Sequence changes in a nanobody designed against a PIN domain-containing protein

The target was a PIN domain-containing protein from the Rhizobium/Agrobacterium group.

Target sequence: MSHLPFLDTNIFIYAFLDDERSSKAQEIVSKPYVTSVQAFNEFASVVRRKWPQKWGEIRRSLDGLRRMAVTVVELDVQLNASAVDLVDKYNFAFYDALMVAAALEAESTVFLSEDMHDGLTVDGRMKIVNPFTARLHA

Starting nanobody, numbered sequentially rather than by an antibody scheme: EVQLVESGGGVVQPGGSLRLSCAASGFTVGDDFMAWYRQAAGIERELIASIAIDGEIYYVDSVKGRFTISRDNSENTMYLQMNSLRAEDTGLYYCARLDIGRYLELYWGQGTLVTVSS

Computed backbone of the complex, before any changes:
């Protein structure tokens, strides 16, 4: 289905920040990707709480991010059940499992996240990759 | 001020060709993510082709092999060559620029209408 990367919430958050990781995250979100509506829910919540952004500004950011996505996986009962199975199998935090379940539903082979097990292969078909741990040489 | 002006739309028969242009001002086309979106009746704008700042190109499956995105930095213009047009390609075509600055905002042109009818 998709050779495009699935993006976890922290990628979007780092694209919004102004630090060293922001440049890499901005590169990633400036190309088409796959994600879940859950990532946008979490983005809105974090951005609203950490920065005094008005909802109108948050809406514009979400509109841009949504339109860059080739696929936005919706949340439903089957995805919830799949997340429970993943927690039981891999000991993920629950919302991380929900995101992984969404990526598997989208048939993604690469899941980009900063704060999960870099290098882990899920169900033999999707690799979790931390794009910020790439070795940087001067 | 950032401006995007689309042109080249029109009425064409199935199997025909059109070339769309997006003239940009207020930024350099080669410095940002640029894309073409299509809005057909009853649906939201869809990403159909894009060119990243590093030159990486994406096409949605329904246009791959028929459409070609390109840019001419000396004219500050992006193009969409559309060949083998089908009735389902009818819609309003927008060029878009993602400003990867602080807030990740999309900028849009006014759109140019493409009608494919027999």

All structures and binding outcomes described here were computational predictions, and none was tested experimentally.

Taken on its own, Tyr103 to Pro in the binder's CDR3 was predicted to favor binding. Tyrosine had contacted target Phe16 and formed a backbone hydrogen bond with target Ser61. Proline simply rested against Ser61, while binder Arg102 took up the Phe16 contact. The rigid ring may have steadied the loop. This candidate became the working design.

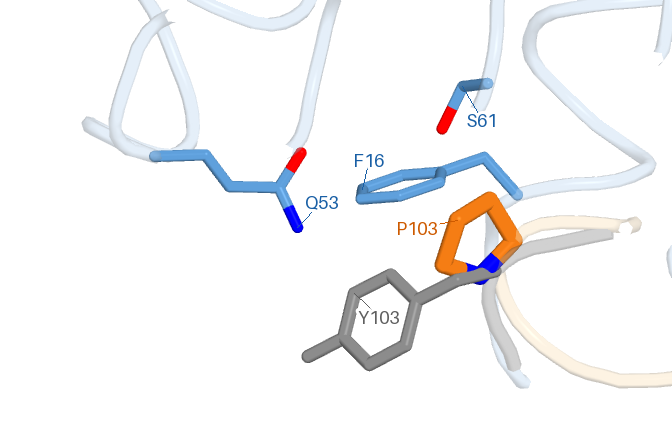
Tyr103 to Pro, with the old side chain in gray, the new one in orange, and target Phe16, Gln53 and Ser61 in blue. These views use one predicted model apiece and draw its polar contacts as dashes; some don't hold up in repeat predictions, and the text doesn't count them.

For Leu98 to Met in CDR3, the predicted consequence was weaker binding. Methionine kept leucine's contacts with target Ser30 and Met68 and added Val29, but the cost of ordering its flexible chain may have outweighed that gain. Leucine was retained.

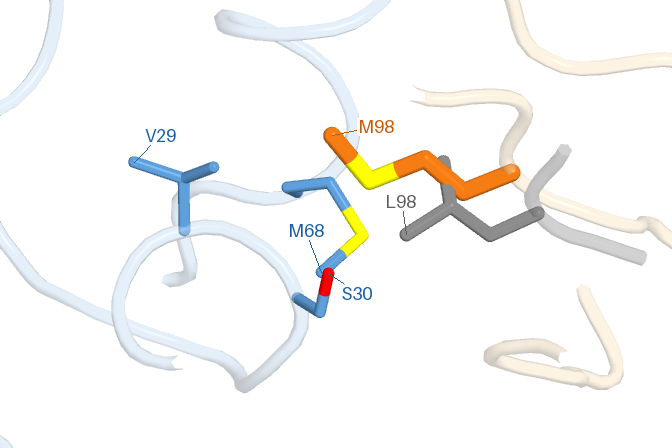
Leu98 to Met, with target Val29, Ser30 and Met68.

Following Leu98 to Phe, the modelled complex was about as stable as that of the working design. The ring reached target Val29 and Gly64 as well as Ser30 and Met68, suggesting room for a larger hydrophobic group but little benefit from it. The candidate was not adopted.

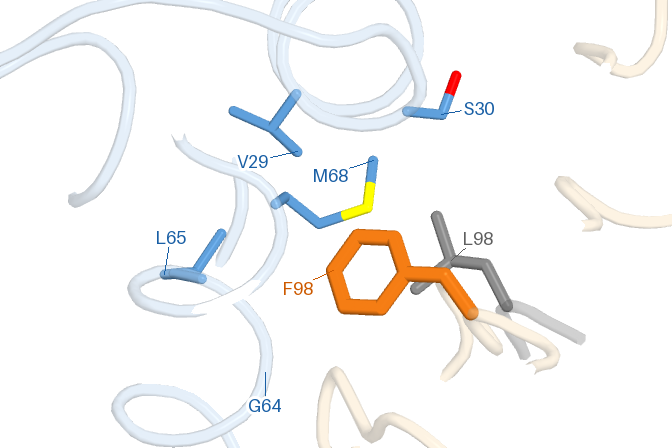
Leu98 to Phe, with target Val29, Ser30, Gly64 and Met68.

Taken together, Glu56 to Asp in CDR2 and Gly101 to Ser, Arg102 to Leu and Pro103 to Ser in CDR3 were predicted to disfavor binding. Asp56 preserved a salt bridge to target Lys31, and position 101 still had no lasting contact. Leu102 lost arginine's contacts with target Phe16 and Asp18, while Ser103 exchanged packing against target Ser61 for a backbone hydrogen bond. These effects could not be separated, and the set was dropped.

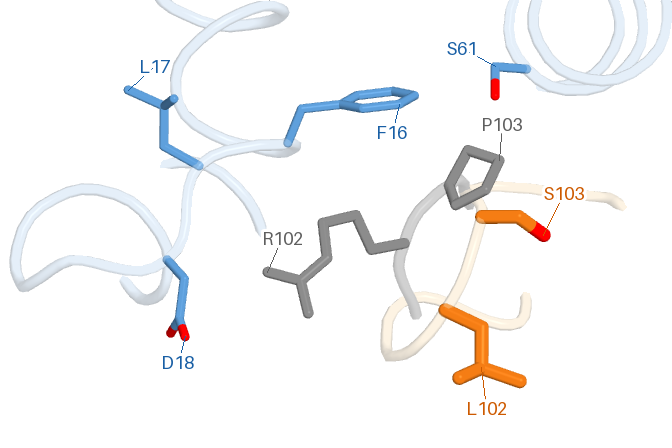
Arg102 to Leu and Pro103 to Ser, with target Phe16, Leu17, Asp18 and Ser61.

The computed effect of Tyr58 to Ala in CDR2 was much weaker binding. Tyrosine had spanned target Leu4, Pro32 and Val70, whereas alanine reached only Pro32, probably leaving much of this hydrophobic patch uncovered. Tyrosine was kept.

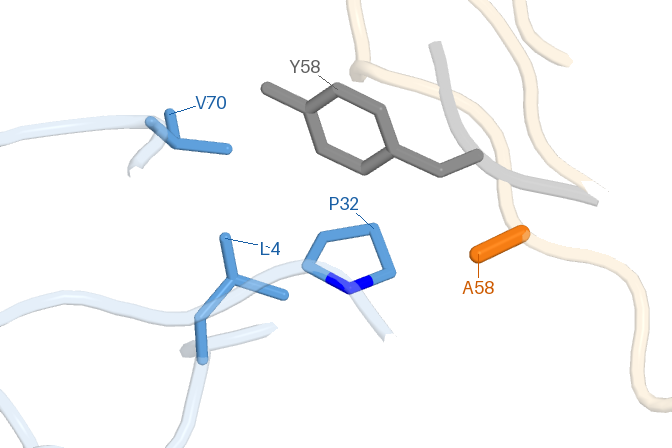
Tyr58 to Ala, with target Leu4, Pro32 and Val70.

After Asp54 to Lys in CDR2 and Glu105 to Ala in CDR3, the predicted complex was far less stable. The acids had formed salt bridges with target Lys31 and Arg60, respectively. Lys54 paired with target Glu27 instead, and Ala105 only grazed Arg60. The new charge pair apparently did not compensate, and both acids were retained.

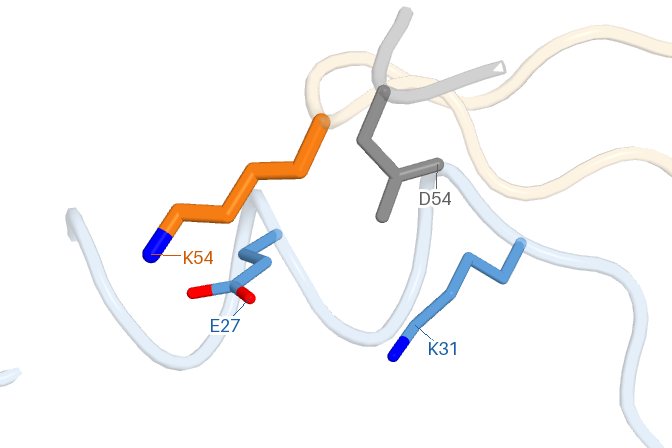
Asp54 to Lys, with target Glu27 and Lys31.

By itself, Asp31 to Ser in the binder's CDR1 appeared neutral for predicted binding. Neither residue made lasting contact with the target, and the change was not carried forward.

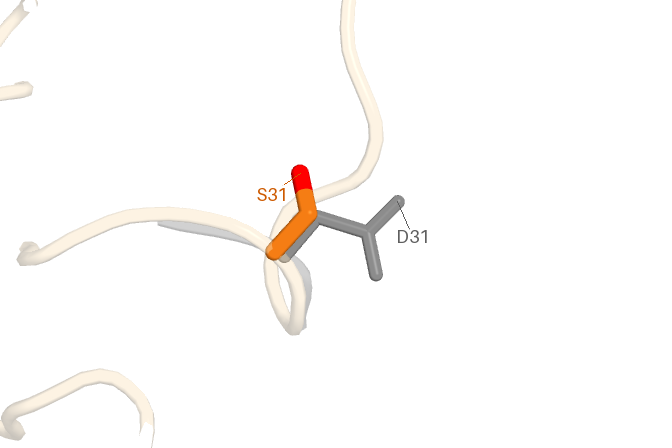
Asp31 to Ser, with no target residue near enough to be drawn.

For Asp54 to His combined with Leu98 to Phe, the prediction was that binding worsened. His54 lay against target Glu27 without the salt bridge to Lys31, and Phe98 contacted target Gly64 and Met68 but not Ser30. Because Phe98 alone had been neutral, the lost bridge was the likelier cause. The pair was set aside.

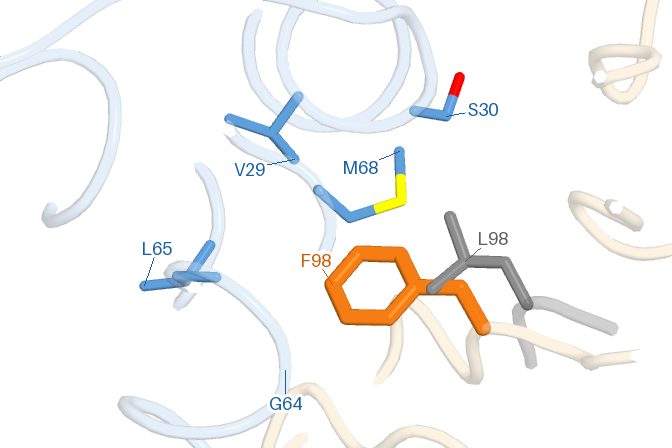
Leu98 to Phe, with target Val29, Ser30, Gly64, Leu65 and Met68.

Following Ile53 to Ser and Glu56 to Asp in CDR2, with Leu98 to Phe and Leu104 to Phe in CDR3, the modelled complex was more stable. Leu104 had contacted only target Leu65. Phe104 nestled among target Ala15, Phe16, Phe43, Ser61 and Leu65, with a backbone hydrogen bond to Ser61. Phe98 added target Val29 and Gly64, Asp56 kept the bridge to target Lys31, and position 53 remained unengaged. Better filling of a hydrophobic pocket by Phe104 was a plausible explanation, although that change was not isolated. This candidate became the working design.

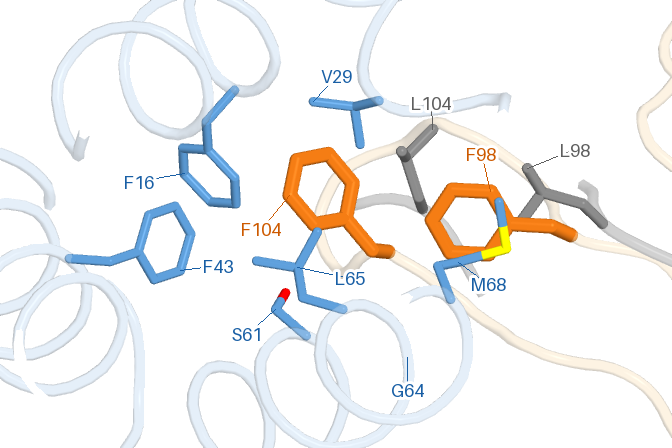
Leu104 to Phe and Leu98 to Phe, with target Phe16, Val29, Phe43, Leu65 and Met68.

As a group, the CDR3 changes Ile100 to Asn, Gly101 to Met, Phe104 to Ser and Leu106 to Thr were predicted to strongly disfavor binding. Ile100 had contacted target Gln26, Phe104 the pocket, and Leu106 target Arg67. Loss of nonpolar surface may have mattered, but the candidate could not be placed reliably on the target, so its contacts were unknown. It was discarded.

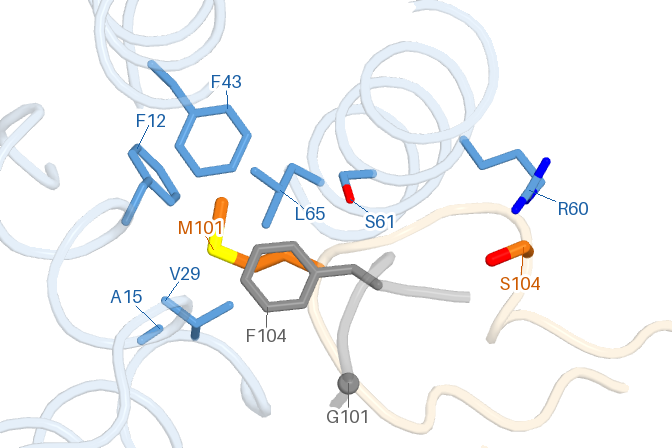
Phe104 to Ser and Gly101 to Met, overlaid on the working design's pose, with target Phe12, Ala15, Phe43 and Leu65.

The computed consequence of Asp56 to Glu with Glu105 to Trp was much poorer binding. Either acid at position 56 paired with target Lys31, whereas Trp105 lay against target Arg60 without glutamate's salt bridge. This suggested that bulk could not replace charge there, though Trp105 was not tested alone. Neither change was kept.

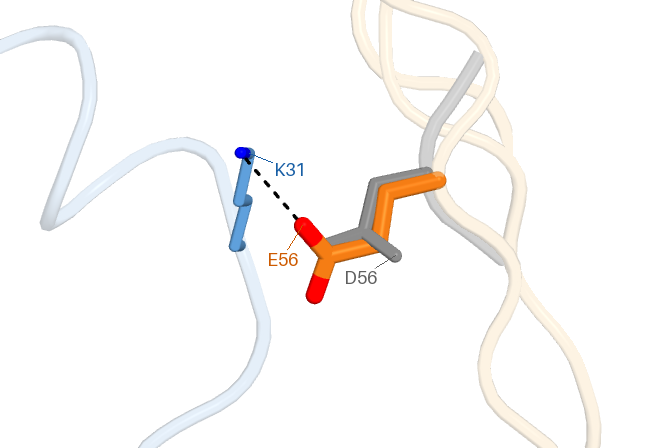
Asp56 to Glu, with target Lys31.

After Asp54 to Tyr, Gly101 to Ile, Phe104 to Gln and Leu106 to Val, the predicted complex was far less stable. The changes removed an acid paired with target Lys31 and replaced the pocket-filling ring with a polar amide. No dependable binding geometry emerged to show which loss mattered, and the working design stood.

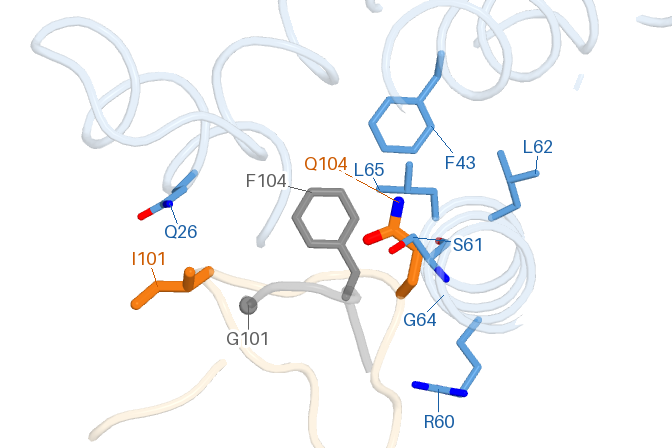
Phe104 to Gln and Gly101 to Ile, overlaid on the working design's pose, with target Gln26, Phe43, Ser61 and Leu65.

Taken on its own, Asp54 to Tyr was predicted to disfavor binding. Aspartate had bridged to target Lys31 despite lying near the like charge of target Glu27. Tyrosine made no persistent contact, and binder Ala52 also lost touch with Lys31. The bridge thus seemed worth the nearby repulsion, though its loss alone did not explain the preceding candidate's larger decline. Aspartate stayed.

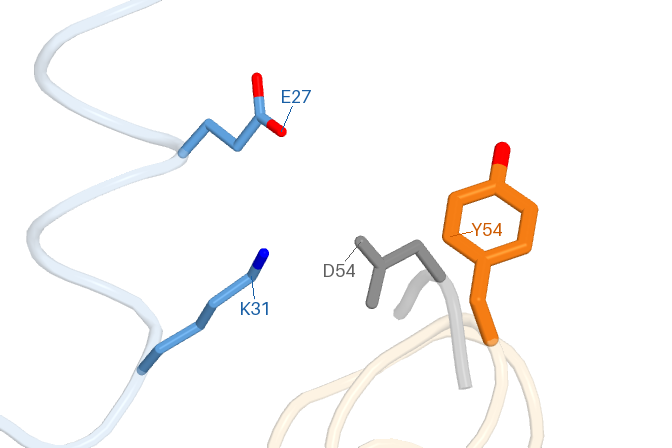
Asp54 to Tyr, with target Glu27 and Lys31.

For Phe33 to Glu in CDR1, predicted binding worsened sharply. The ring had covered target Ser30, Lys31, Pro32 and Met68. Glutamate still touched Ser30 and Met68 and hydrogen-bonded to the Lys31 backbone, but lost Pro32. A charged group probably suited this partly nonpolar surface poorly, and the change was rejected.

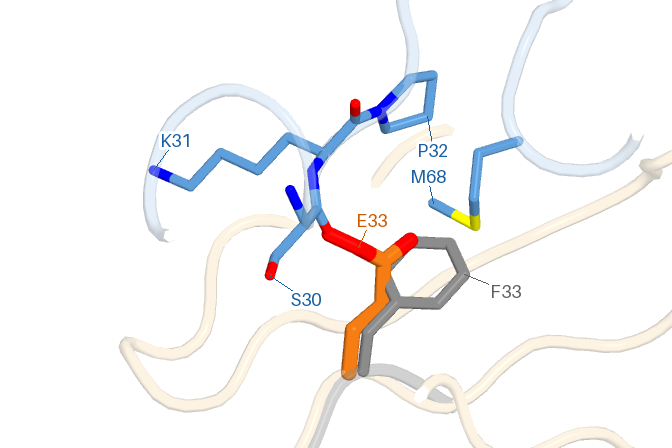
Phe33 to Glu, with target Ser30, Lys31, Pro32 and Met68.

Following Ala52 to Ile in CDR2 and Phe104 to Tyr, the modelled complex was much less stable. Isoleucine may have crowded target Lys31, against which alanine had sat, or the tyrosine hydroxyl may have fitted poorly in the hydrophobic pocket. The candidate's placement was too uncertain to distinguish these possibilities, and it was dropped.

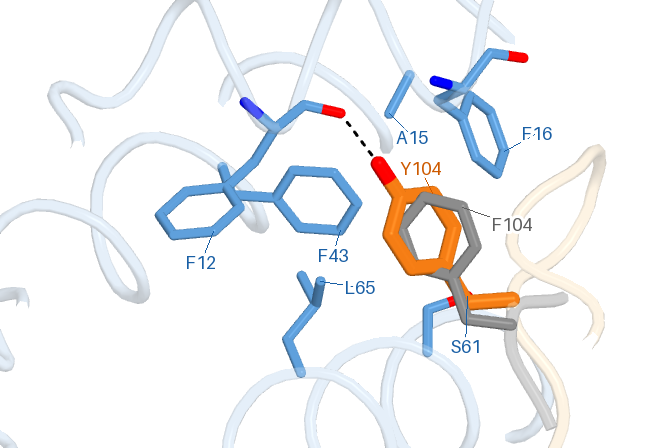
Phe104 to Tyr, overlaid on the working design's pose, with target Ala15, Phe16, Phe43 and Leu65.

Taken together, Asp32 to Tyr in CDR1 and Ile100 to Val in CDR3 were predicted to favor binding. Binder position 32 had no persistent contact before or after, and valine touched target Gln26 as isoleucine had. The contacts did not explain the gain. Both changes entered the working design.

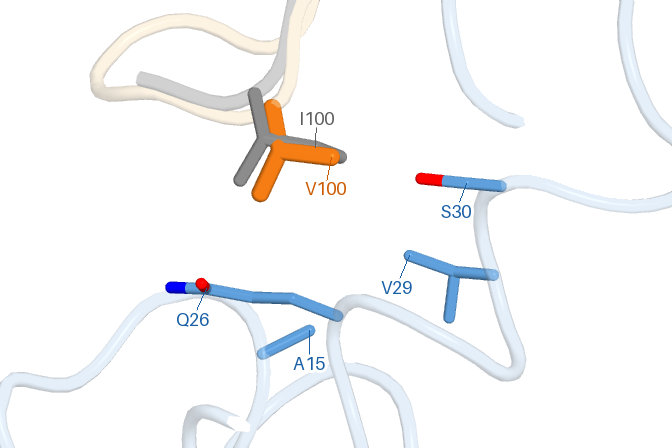
Ile100 to Val, with target Ala15, Gln26, Val29 and Ser30.

The computed effect of Ala52 to Glu was much weaker binding. Both residues contacted target Lys31, but glutamate formed no salt bridge with it. The contacts gave no clear cause, although crowding or repulsion near binder Asp54 and Asp56 was possible. Alanine was retained.

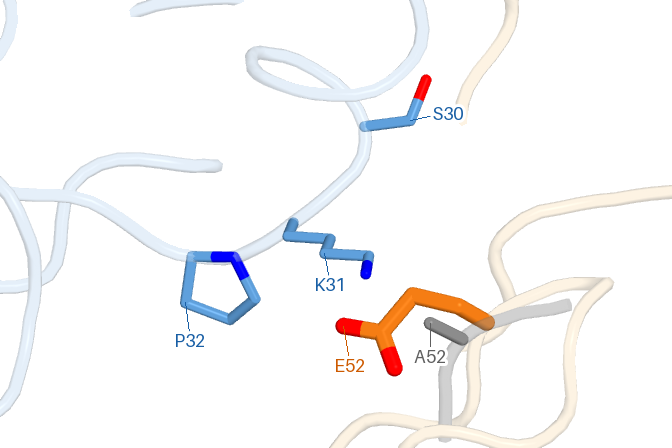
Ala52 to Glu, with target Ser30, Lys31 and Pro32.

After Val100 to Ser, Arg102 to Leu, Pro103 to Glu and Phe104 to Val, the predicted complex was far less stable. Arg102 had hydrogen-bonded to the backbone of target Phe16, Pro103 had rested on target Arg60 and Ser61, and Phe104 had filled the pocket. With no reliable bound arrangement, the decline could not be assigned to any one change, and none was kept.

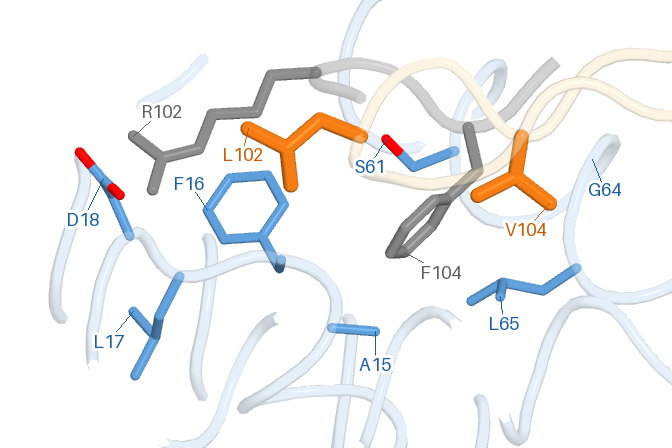
Phe104 to Val and Arg102 to Leu, overlaid on the working design's pose, with target Phe16, Asp18, Ser61 and Leu65.

The best design overall carried Asp32 to Tyr, Ile53 to Ser, Glu56 to Asp, Leu98 to Phe, Ile100 to Val, Tyr103 to Pro and Leu104 to Phe. Its interface was modelled with confidence, and its predicted binding was far better than that of the starting nanobody.

Final sequence: EVQLVESGGGVVQPGGSLRLSCAASGFTVGDYFMAWYRQAAGIERELIASIASDGDIYYVDSVKGRFTISRDNSENTMYLQMNSLRAEDTGLYYCARFDVGRPFELYWGQGTLVTVSS

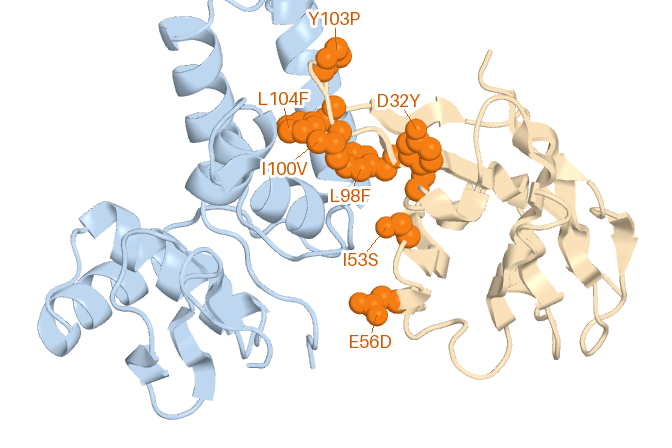
The final complex, with the target in pale blue, the binder in pale orange, and side chains that differ from the start as orange spheres.

Overall, the predictions favored aromatic side chains on the target's nonpolar surfaces: binder Phe33 over target Pro32 and Met68, binder Tyr58 over target Leu4, Pro32 and Val70, and binder Phe104 among target Ala15, Phe16, Phe43 and Leu65. Every candidate that replaced Phe104 lost a reliable pose, although each carried other changes. The predictions also favored acids at binder positions 54 and 56 for target Lys31 and at 105 for target Arg60, along with proline at binder position 103, a small residue at 52, and leucine or phenylalanine at 98. Framework Tyr37 and Trp108 contacted target Arg67 but were never varied. The predictions argued against shrinking the aromatic residues or making them more polar, removing the paired acids, enlarging binder position 52, or placing methionine at 98.